Client: My target is a PQQ-binding-like beta-propeller repeat protein from Bacteroides graminisolvens, possibly just one domain: MRVYAEAVLLRNQILFGCFNGKLYQIDPASGAIREVFQTDGSKHHYHRVYNDDGTFRGDFKLYGNDLAASERQILALGSILSTPCIVNGIIYLGDSNGCFYALRLTAP

My starting nanobody is: QVQLQESGGGLVQAGGSLRLSCVASGRTDGIVLMVWFRQAPGKERKFVAAIDYINTQYAESVKGRFTISRDNAKNTVHLQMNSLKPEDTAVYYCHSYSLRGRKYYWGKGTQVTVSS

Structure prediction before any mutation:
Amino acid sequence: MRVYAEAVLLRNQILFGCFNGKLYQIDPASGAIREVFQTDGSKHHYHRVYNDDGTFRGDFKLYGNDLAASERQILALGSILSTPCIVNGIIYLGDSNGCFYALRLTAP
Amino acid sequence: QVQLQESGGGLVQAGGSLRLSCVASGRTDGIVLMVWFRQAPGKERKFVAAIDYINTQYAESVKGRFTISRDNAKNTVHLQMNSLKPEDTAVYYCHSYSLRGRKYYWGKGTQVTVSS
Repeated sequence: MRVYAEAVLLRNQILFGCFNGKLYQIDPASGAIREVFQTDGSKHHYHRVYNDDGTFRGDFKLYGNDLAASERQILALGSILSTPCIVNGIIYLGDSNGCFYALRLTAP
Repeated sequence: QVQLQESGGGLVQAGGSLRLSCVASGRTDGIVLMVWFRQAPGKERKFVAAIDYINTQYAESVKGRFTISRDNAKNTVHLQMNSLKPEDTAVYYCHSYSLRGRKYYWGKGTQVTVSS
């Protein structure tokens, strides 16, 4: 499954929502990237799919020949697949599990 | 630990196309994001596009004209640049973030020049 999202700018920072369920803030001037949010699904299931260093776990591939099932497991992470909406400094986003979030970023 | 090498830049007339490539080597298996930035002379660096495994995002100024993509090996990211304008003239930099060590990496850049 492939989904495209528009870059979202807040105070000269780019927000990128990852299919791993984490939201990253990118500073174009320095290139610095920081994780600023993780969906509830990702908090609970991230390590069933990923090692601490961001690589896929070896045992994740034990379900191996069914790409659709693998994609469903990844999306169960609460992937951020939609473009966030910003209103009055609050970021609104949904995840692949149907959860909806209102976030306030700290100043860079 | 990660090395990034851009290629595909050059001189092109307005309305033309270029395809940039960024090849990552070294310990690439922890890379979360691959990002293209660009910097015109005397200007601040600006975001162009980003990709993870599935999701892409684009700056508004390139939406509909540029496409970021990733090949099957996931060590190479491409930026297909169509309908180029003189204002797209810049050095284009590949940038990556790796959770392996939580480090950022920059390529050396590739020059794109769009003549009117």

Where does it sit?

Consultant: Numbering each chain sequentially, CDR2 lies against the target's strands around Ala5 and Phe16, and loop residue Phe19. CDR1, CDR3 and the framework cover the target's Tyr24 to Ile33 stretch and its loop around Asp53. All structures and binding changes here are computed, with no measurement to confirm them.

Client: In the binder, Tyr would replace Asp29, which touches target Thr55. Gln57 contacts target Ala5, Glu6, Ala7, Phe16 and the Leu15 backbone, and Leu99 meets target Asp53 and Gly54. Is D29Y/Q57R/L99A a poorer binder?

Consultant: No, it is predicted to be better, and becomes the parent sequence. Tyr29 keeps the Thr55 contact, Ala99 largely lets go, and Arg57 hydrogen-bonds to the target's Gly17 backbone. Arginine's reach may help, but the replacements share the credit.

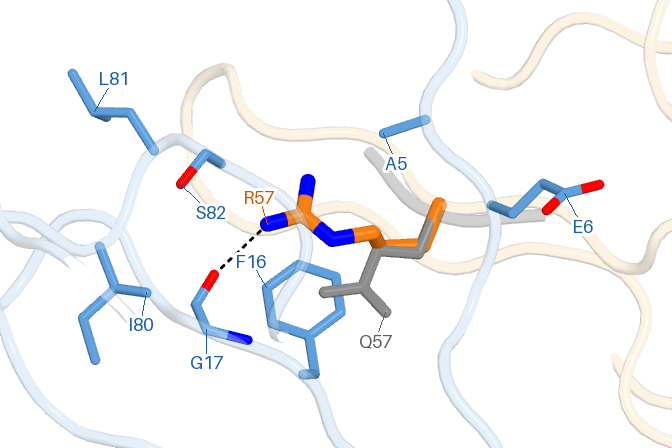
Q57R near target Ala5, Phe16 and Gly17, with the old side chain gray, the new one orange and target residues blue. Dashes in these pictures mark polar contacts in a single prediction; the text follows the consensus of the predictions, so the two can differ.

Client: Tyr97 in CDR3 rests against target Tyr24 and Ile33. Would ordering Y97N give me a better binder?

Consultant: No, a far worse one by prediction, with no reliable complex. Small, polar asparagine probably cannot cover that hydrophobic patch.

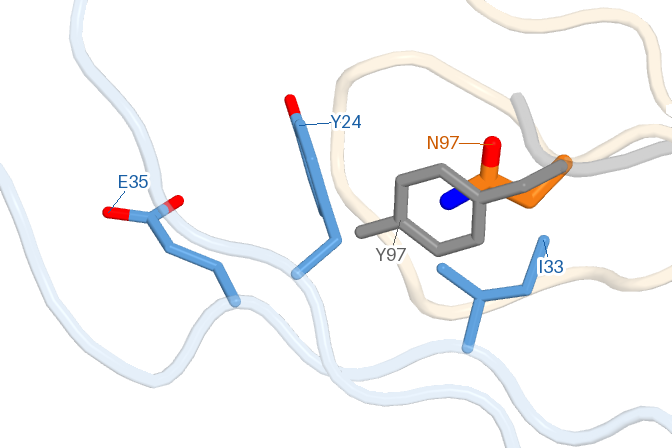
Y97N beside target Tyr24, Ile33 and Glu35.

Client: Gly30 in CDR1 only grazes target Asp53, Gly54 and Thr55. Say we engineer in G30N. Gain, loss or no real change?

Consultant: A predicted loss. Asn30 meets Asp53, but binder Leu33 loses target Ile33, suggesting that the loop shifts to accommodate it.

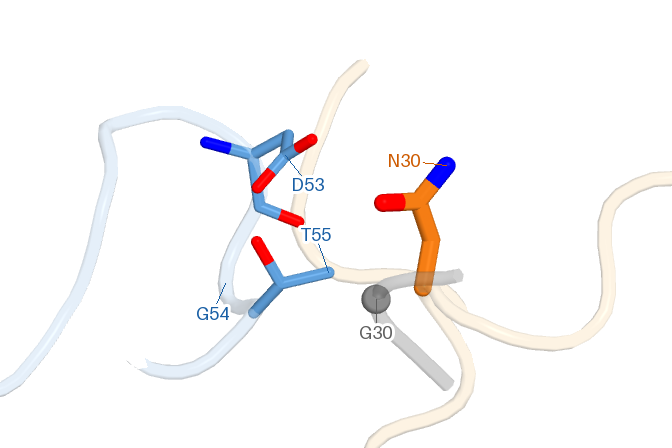
G30N beside target Asp53, Gly54 and Thr55.

Client: Val32, also in CDR1, lies on target Tyr24. Which direction does binding move with V32I?

Consultant: It stays flat in the prediction, so Val32 remains. Isoleucine keeps the contact, as suits a similar branched hydrophobe.

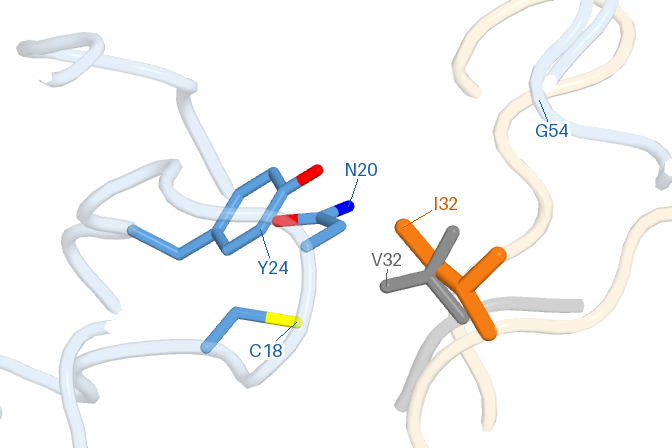
V32I near target Cys18, Asn20 and Tyr24.

Client: Besides Gly30 by the target's Asp53 loop, CDR2's Tyr53 touches target Phe19 and Phe56, while Asn55 touches target Phe16 and Leu81 and bonds to the Gly17 and Ile80 backbones. Does G30A/Y53N/N55D bind more tightly?

Consultant: No, about as tightly by prediction, and it is not kept. Ala30 touches target Asp53, while Asn53 and Asp55 bond to the target's Gly54 and Phe19 backbones respectively. These may offset the lost packing and hydrogen bonds.

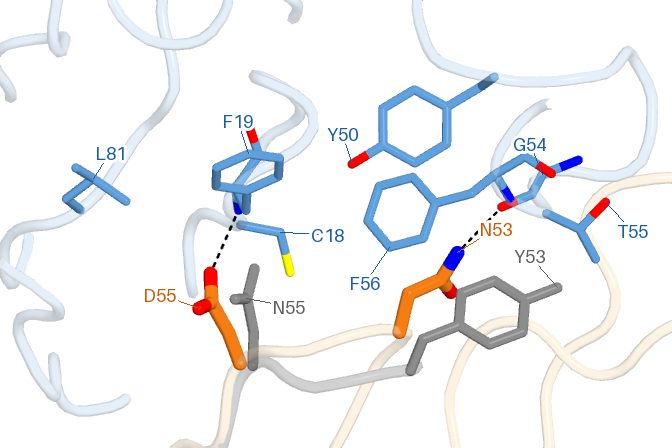
N55D and Y53N near target Phe19, Gly54 and Phe56, with the old binder overlaid on the new pose.

Client: Ala99 in CDR3 hardly reaches target Asp53 and Gly54. Is binding impaired by A99P?

Consultant: Yes, it is predicted to be impaired. Pro99 makes little contact, while binder Val32, Leu33 and Arg45 lose target Tyr24, Ile33 and Ala29 respectively. Proline's rigid backbone may disturb how the binder seats.

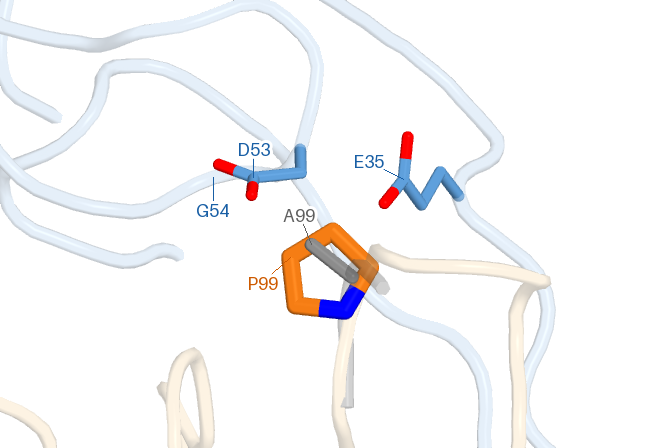
A99P near target Glu35, Asp53 and Gly54.

Client: Back to the binder's Val32, on target Tyr24. Is V32P a poorer binder than the parent sequence?

Consultant: Yes, predicted to be far poorer, with no credible docking. Since isoleucine is tolerated, proline's backbone constraint is the likely problem.

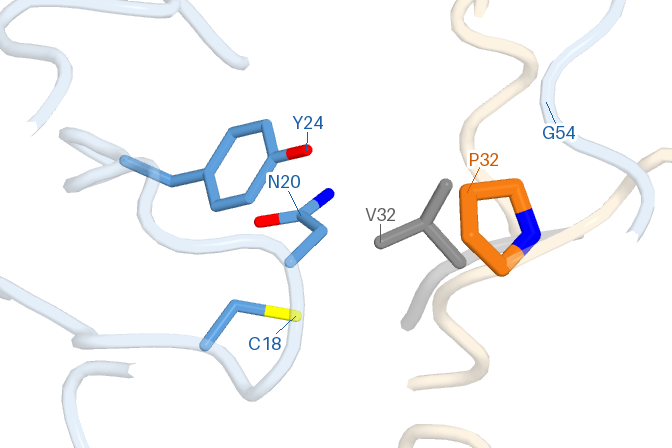
V32P near target Cys18, Asn20 and Tyr24.

Client: Binder Asp52 touches target Phe16, Cys18 and Phe19, bonding to Phe19's backbone. Tyr58 lies on target Tyr4 and pairs backbones with Ala5 and Ala7, and Tyr104 covers target Gly31 and Ala32. Would ordering D52L/Y58W/Y104M improve things?

Consultant: No, the prediction is far worse, and no dependable pose emerges. Leucine cannot make aspartate's side-chain hydrogen bonds and tryptophan adds bulk, but this mutant cannot assign blame.

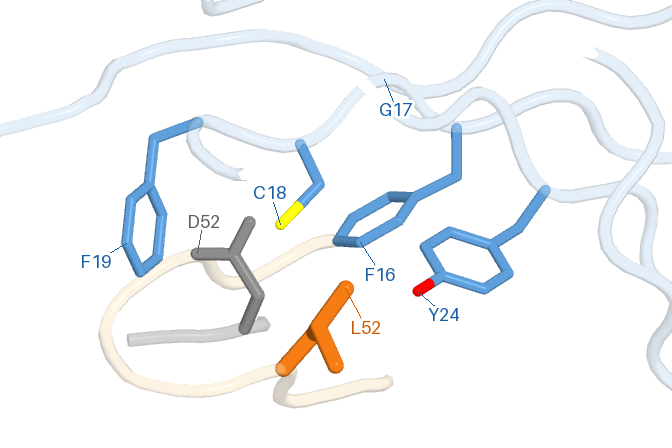
D52L near target Phe16, Cys18 and Phe19.

Client: Thr56 in CDR2 just brushes target Ala5. With T56A, is it gain, loss or no real change?

Consultant: A predicted gain, giving a new parent sequence. Ala56 forms a backbone hydrogen bond with Ala5, and binder Arg57 reaches the target's Ile80 backbone. Losing threonine's branch plausibly lets the strands pair more closely.

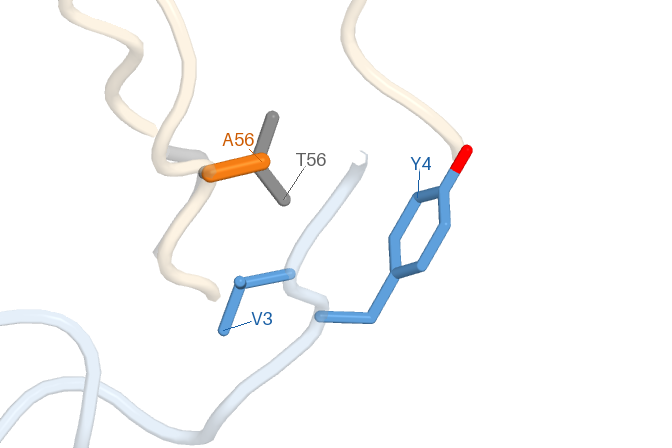
T56A beside target Val3 and Tyr4.

Client: Ile54 in CDR2 leans on target Phe19. Which way does binding move with I54W?

Consultant: Nowhere, as modelled, so Ile54 stays. Tryptophan keeps Phe19 and adds target Glu71 and Ile74, but the extra contact brings no evident benefit.

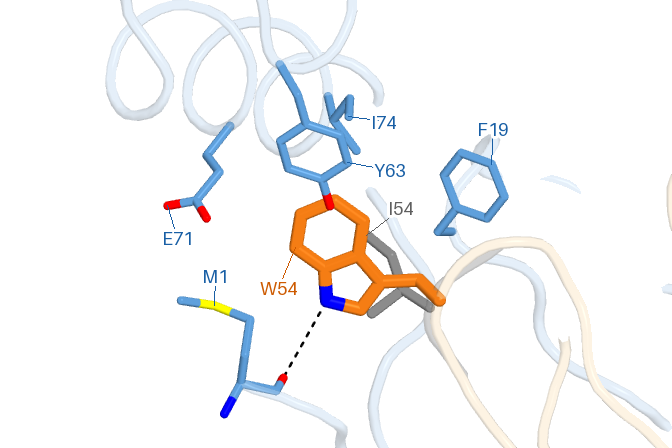
I54W near target Phe19, Glu71 and Ile74.

Client: Binder Arg57 lies over target Ala5, Ala7 and Phe16, bonding to the Gly17 and Ile80 backbones. Does R57F bind more tightly?

Consultant: No, less tightly in the prediction. Phenylalanine touches target Ala5, Glu6, Phe16 and Cys18 but cannot donate those hydrogen bonds, and binder Asp52 loses some packing. This spot seems to want a polar tip.

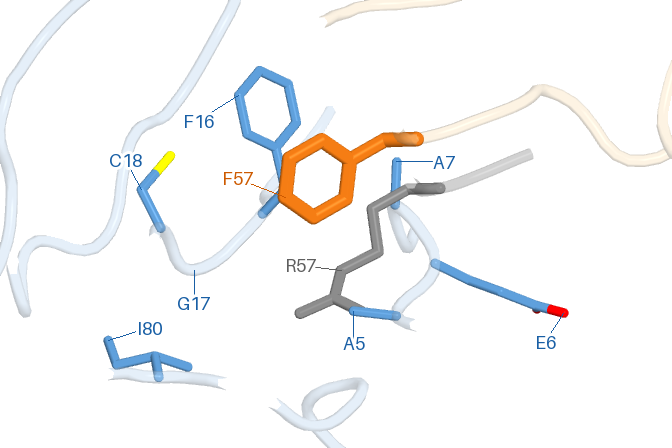
R57F near target Phe16, Gly17 and Ile80.

Client: Consider the binder's Tyr97 again, against target Tyr24 and Ile33. Is binding impaired by Y97M?

Consultant: Yes, severely by prediction, leaving no trustworthy pose. With both asparagine and methionine failing, hydrophobicity alone seems insufficient, and the flat ring probably matters.

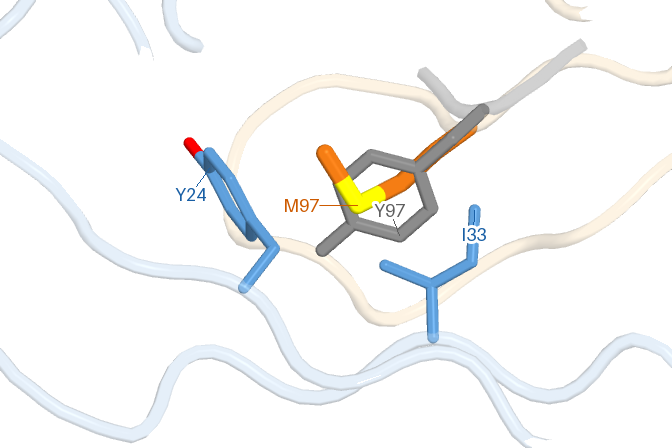
Y97M beside target Tyr24 and Ile33.

Client: Tyr104 in CDR3 covers target Gly31 and Ala32. Is Y104M alone a poorer binder?

Consultant: No, it is predicted to be equivalent, and is not adopted. Methionine lies on target Ala32 and Ile33, so this ring appears dispensable. That points to D52L or Y58W in the earlier triple mutant, though its parent sequence differed.

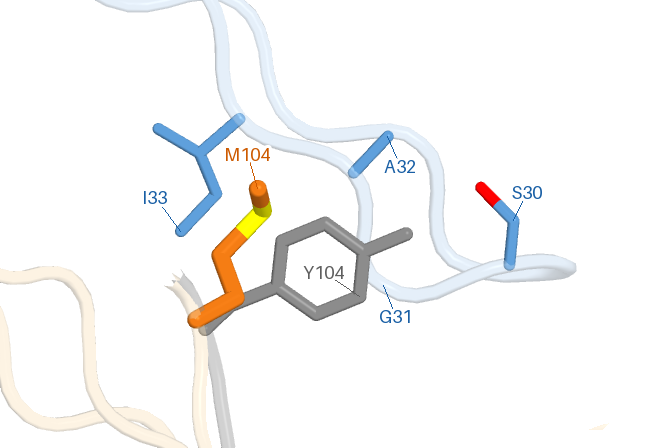
Y104M beside target Gly31, Ala32 and Ile33.

Client: Tyr58 in CDR2 touches target Tyr4 and pairs backbones with Ala5 and Ala7. Would ordering Y58T give me a better binder?

Consultant: Yes, a better one by prediction, and it becomes the parent sequence. Thr58 gives up Tyr4 but keeps the pairing. Binder Ile54 now pairs with target Val3, and binder Ile51 touches target Arg2. A smaller, strand-favoring residue may let the pairing extend.

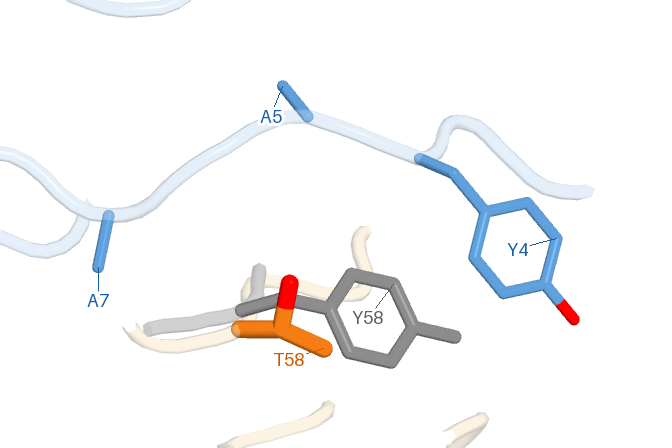
Y58T beside target Tyr4, Ala5 and Ala7.

Client: Binder Ala56 now pairs with target Val3 and Ala5 and touches Tyr4. Say we introduce A56M. Gain, loss or no real change?

Consultant: No real change is predicted, so Ala56 stays. Methionine preserves those contacts and reaches target Arg2, which binder Ile51 loses. Length is tolerated, so threonine's drawback may be its branching.

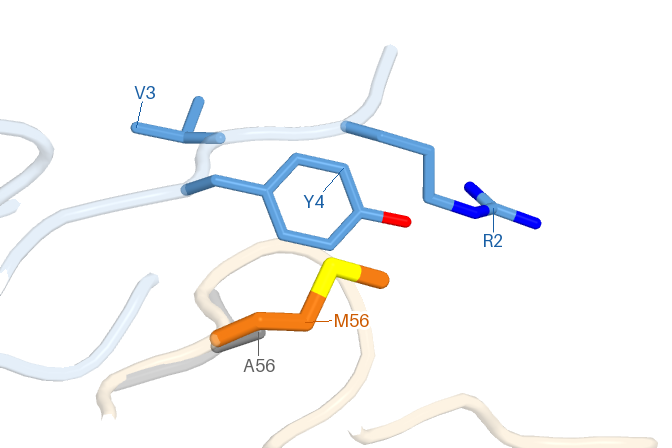
A56M beside target Arg2, Val3 and Tyr4.

Client: Binder Gly30 skims the target's Asp53 loop, Asn55 touches target Phe16 and bonds to Gly17 and Ile80, and Thr58 pairs with target Ala5 and Ala7. Where does binding go with G30E/N55D/T58M?

Consultant: Sharply downward in the prediction. Glu30 puts negative charge beside target Asp53, Asp55 and Met58 lose those hydrogen bonds, and binder Ile54 releases target Val3. Repulsion and lost pairing could both contribute. N55D also appears in a neutral mutant, so it cannot be singled out.

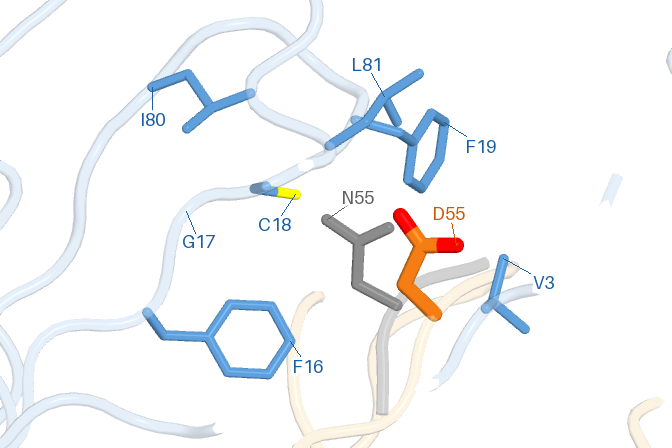
N55D near target Phe16, Gly17, Phe19 and Ile80.

Client: Which design comes out best overall?

Consultant: The one carrying D29Y/T56A/Q57R/Y58T/L99A, predicted to bind far better than the start, with moderate confidence in its interface: QVQLQESGGGLVQAGGSLRLSCVASGRTYGIVLMVWFRQAPGKERKFVAAIDYINARTAESVKGRFTISRDNAKNTVHLQMNSLKPEDTAVYYCHSYSARGRKYYWGKGTQVTVSS

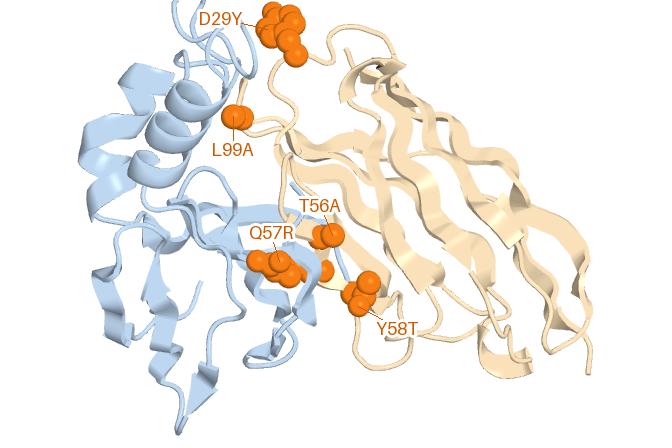
The final complex, with the target pale blue, the binder pale orange and side chains changed from the start as orange spheres.

Client: So what does this target want from a binder?

Consultant: The predictions favor CDR2 pairing its backbone with target Val3, Ala5 and Ala7, helped by unbranched alanine or methionine at binder position 56 and threonine at 58. They favor arginine over phenylalanine at 57, donating hydrogen bonds to the target backbone around Gly17 and Ile80. Binder Asp52 and Asn55 also bond to target backbone and are prudent to keep, though neither is changed alone.

On the target's Tyr24 and Ile33 patch, they favor tyrosine at binder position 97 and valine or isoleucine at 32. Larger hydrophobes at 54 and 56 bring no predicted gain, and 104 accepts methionine. They disfavor proline at 32 or 99, asparagine or methionine at 97, and asparagine at 30, where negative charge beside target Asp53 also looks risky.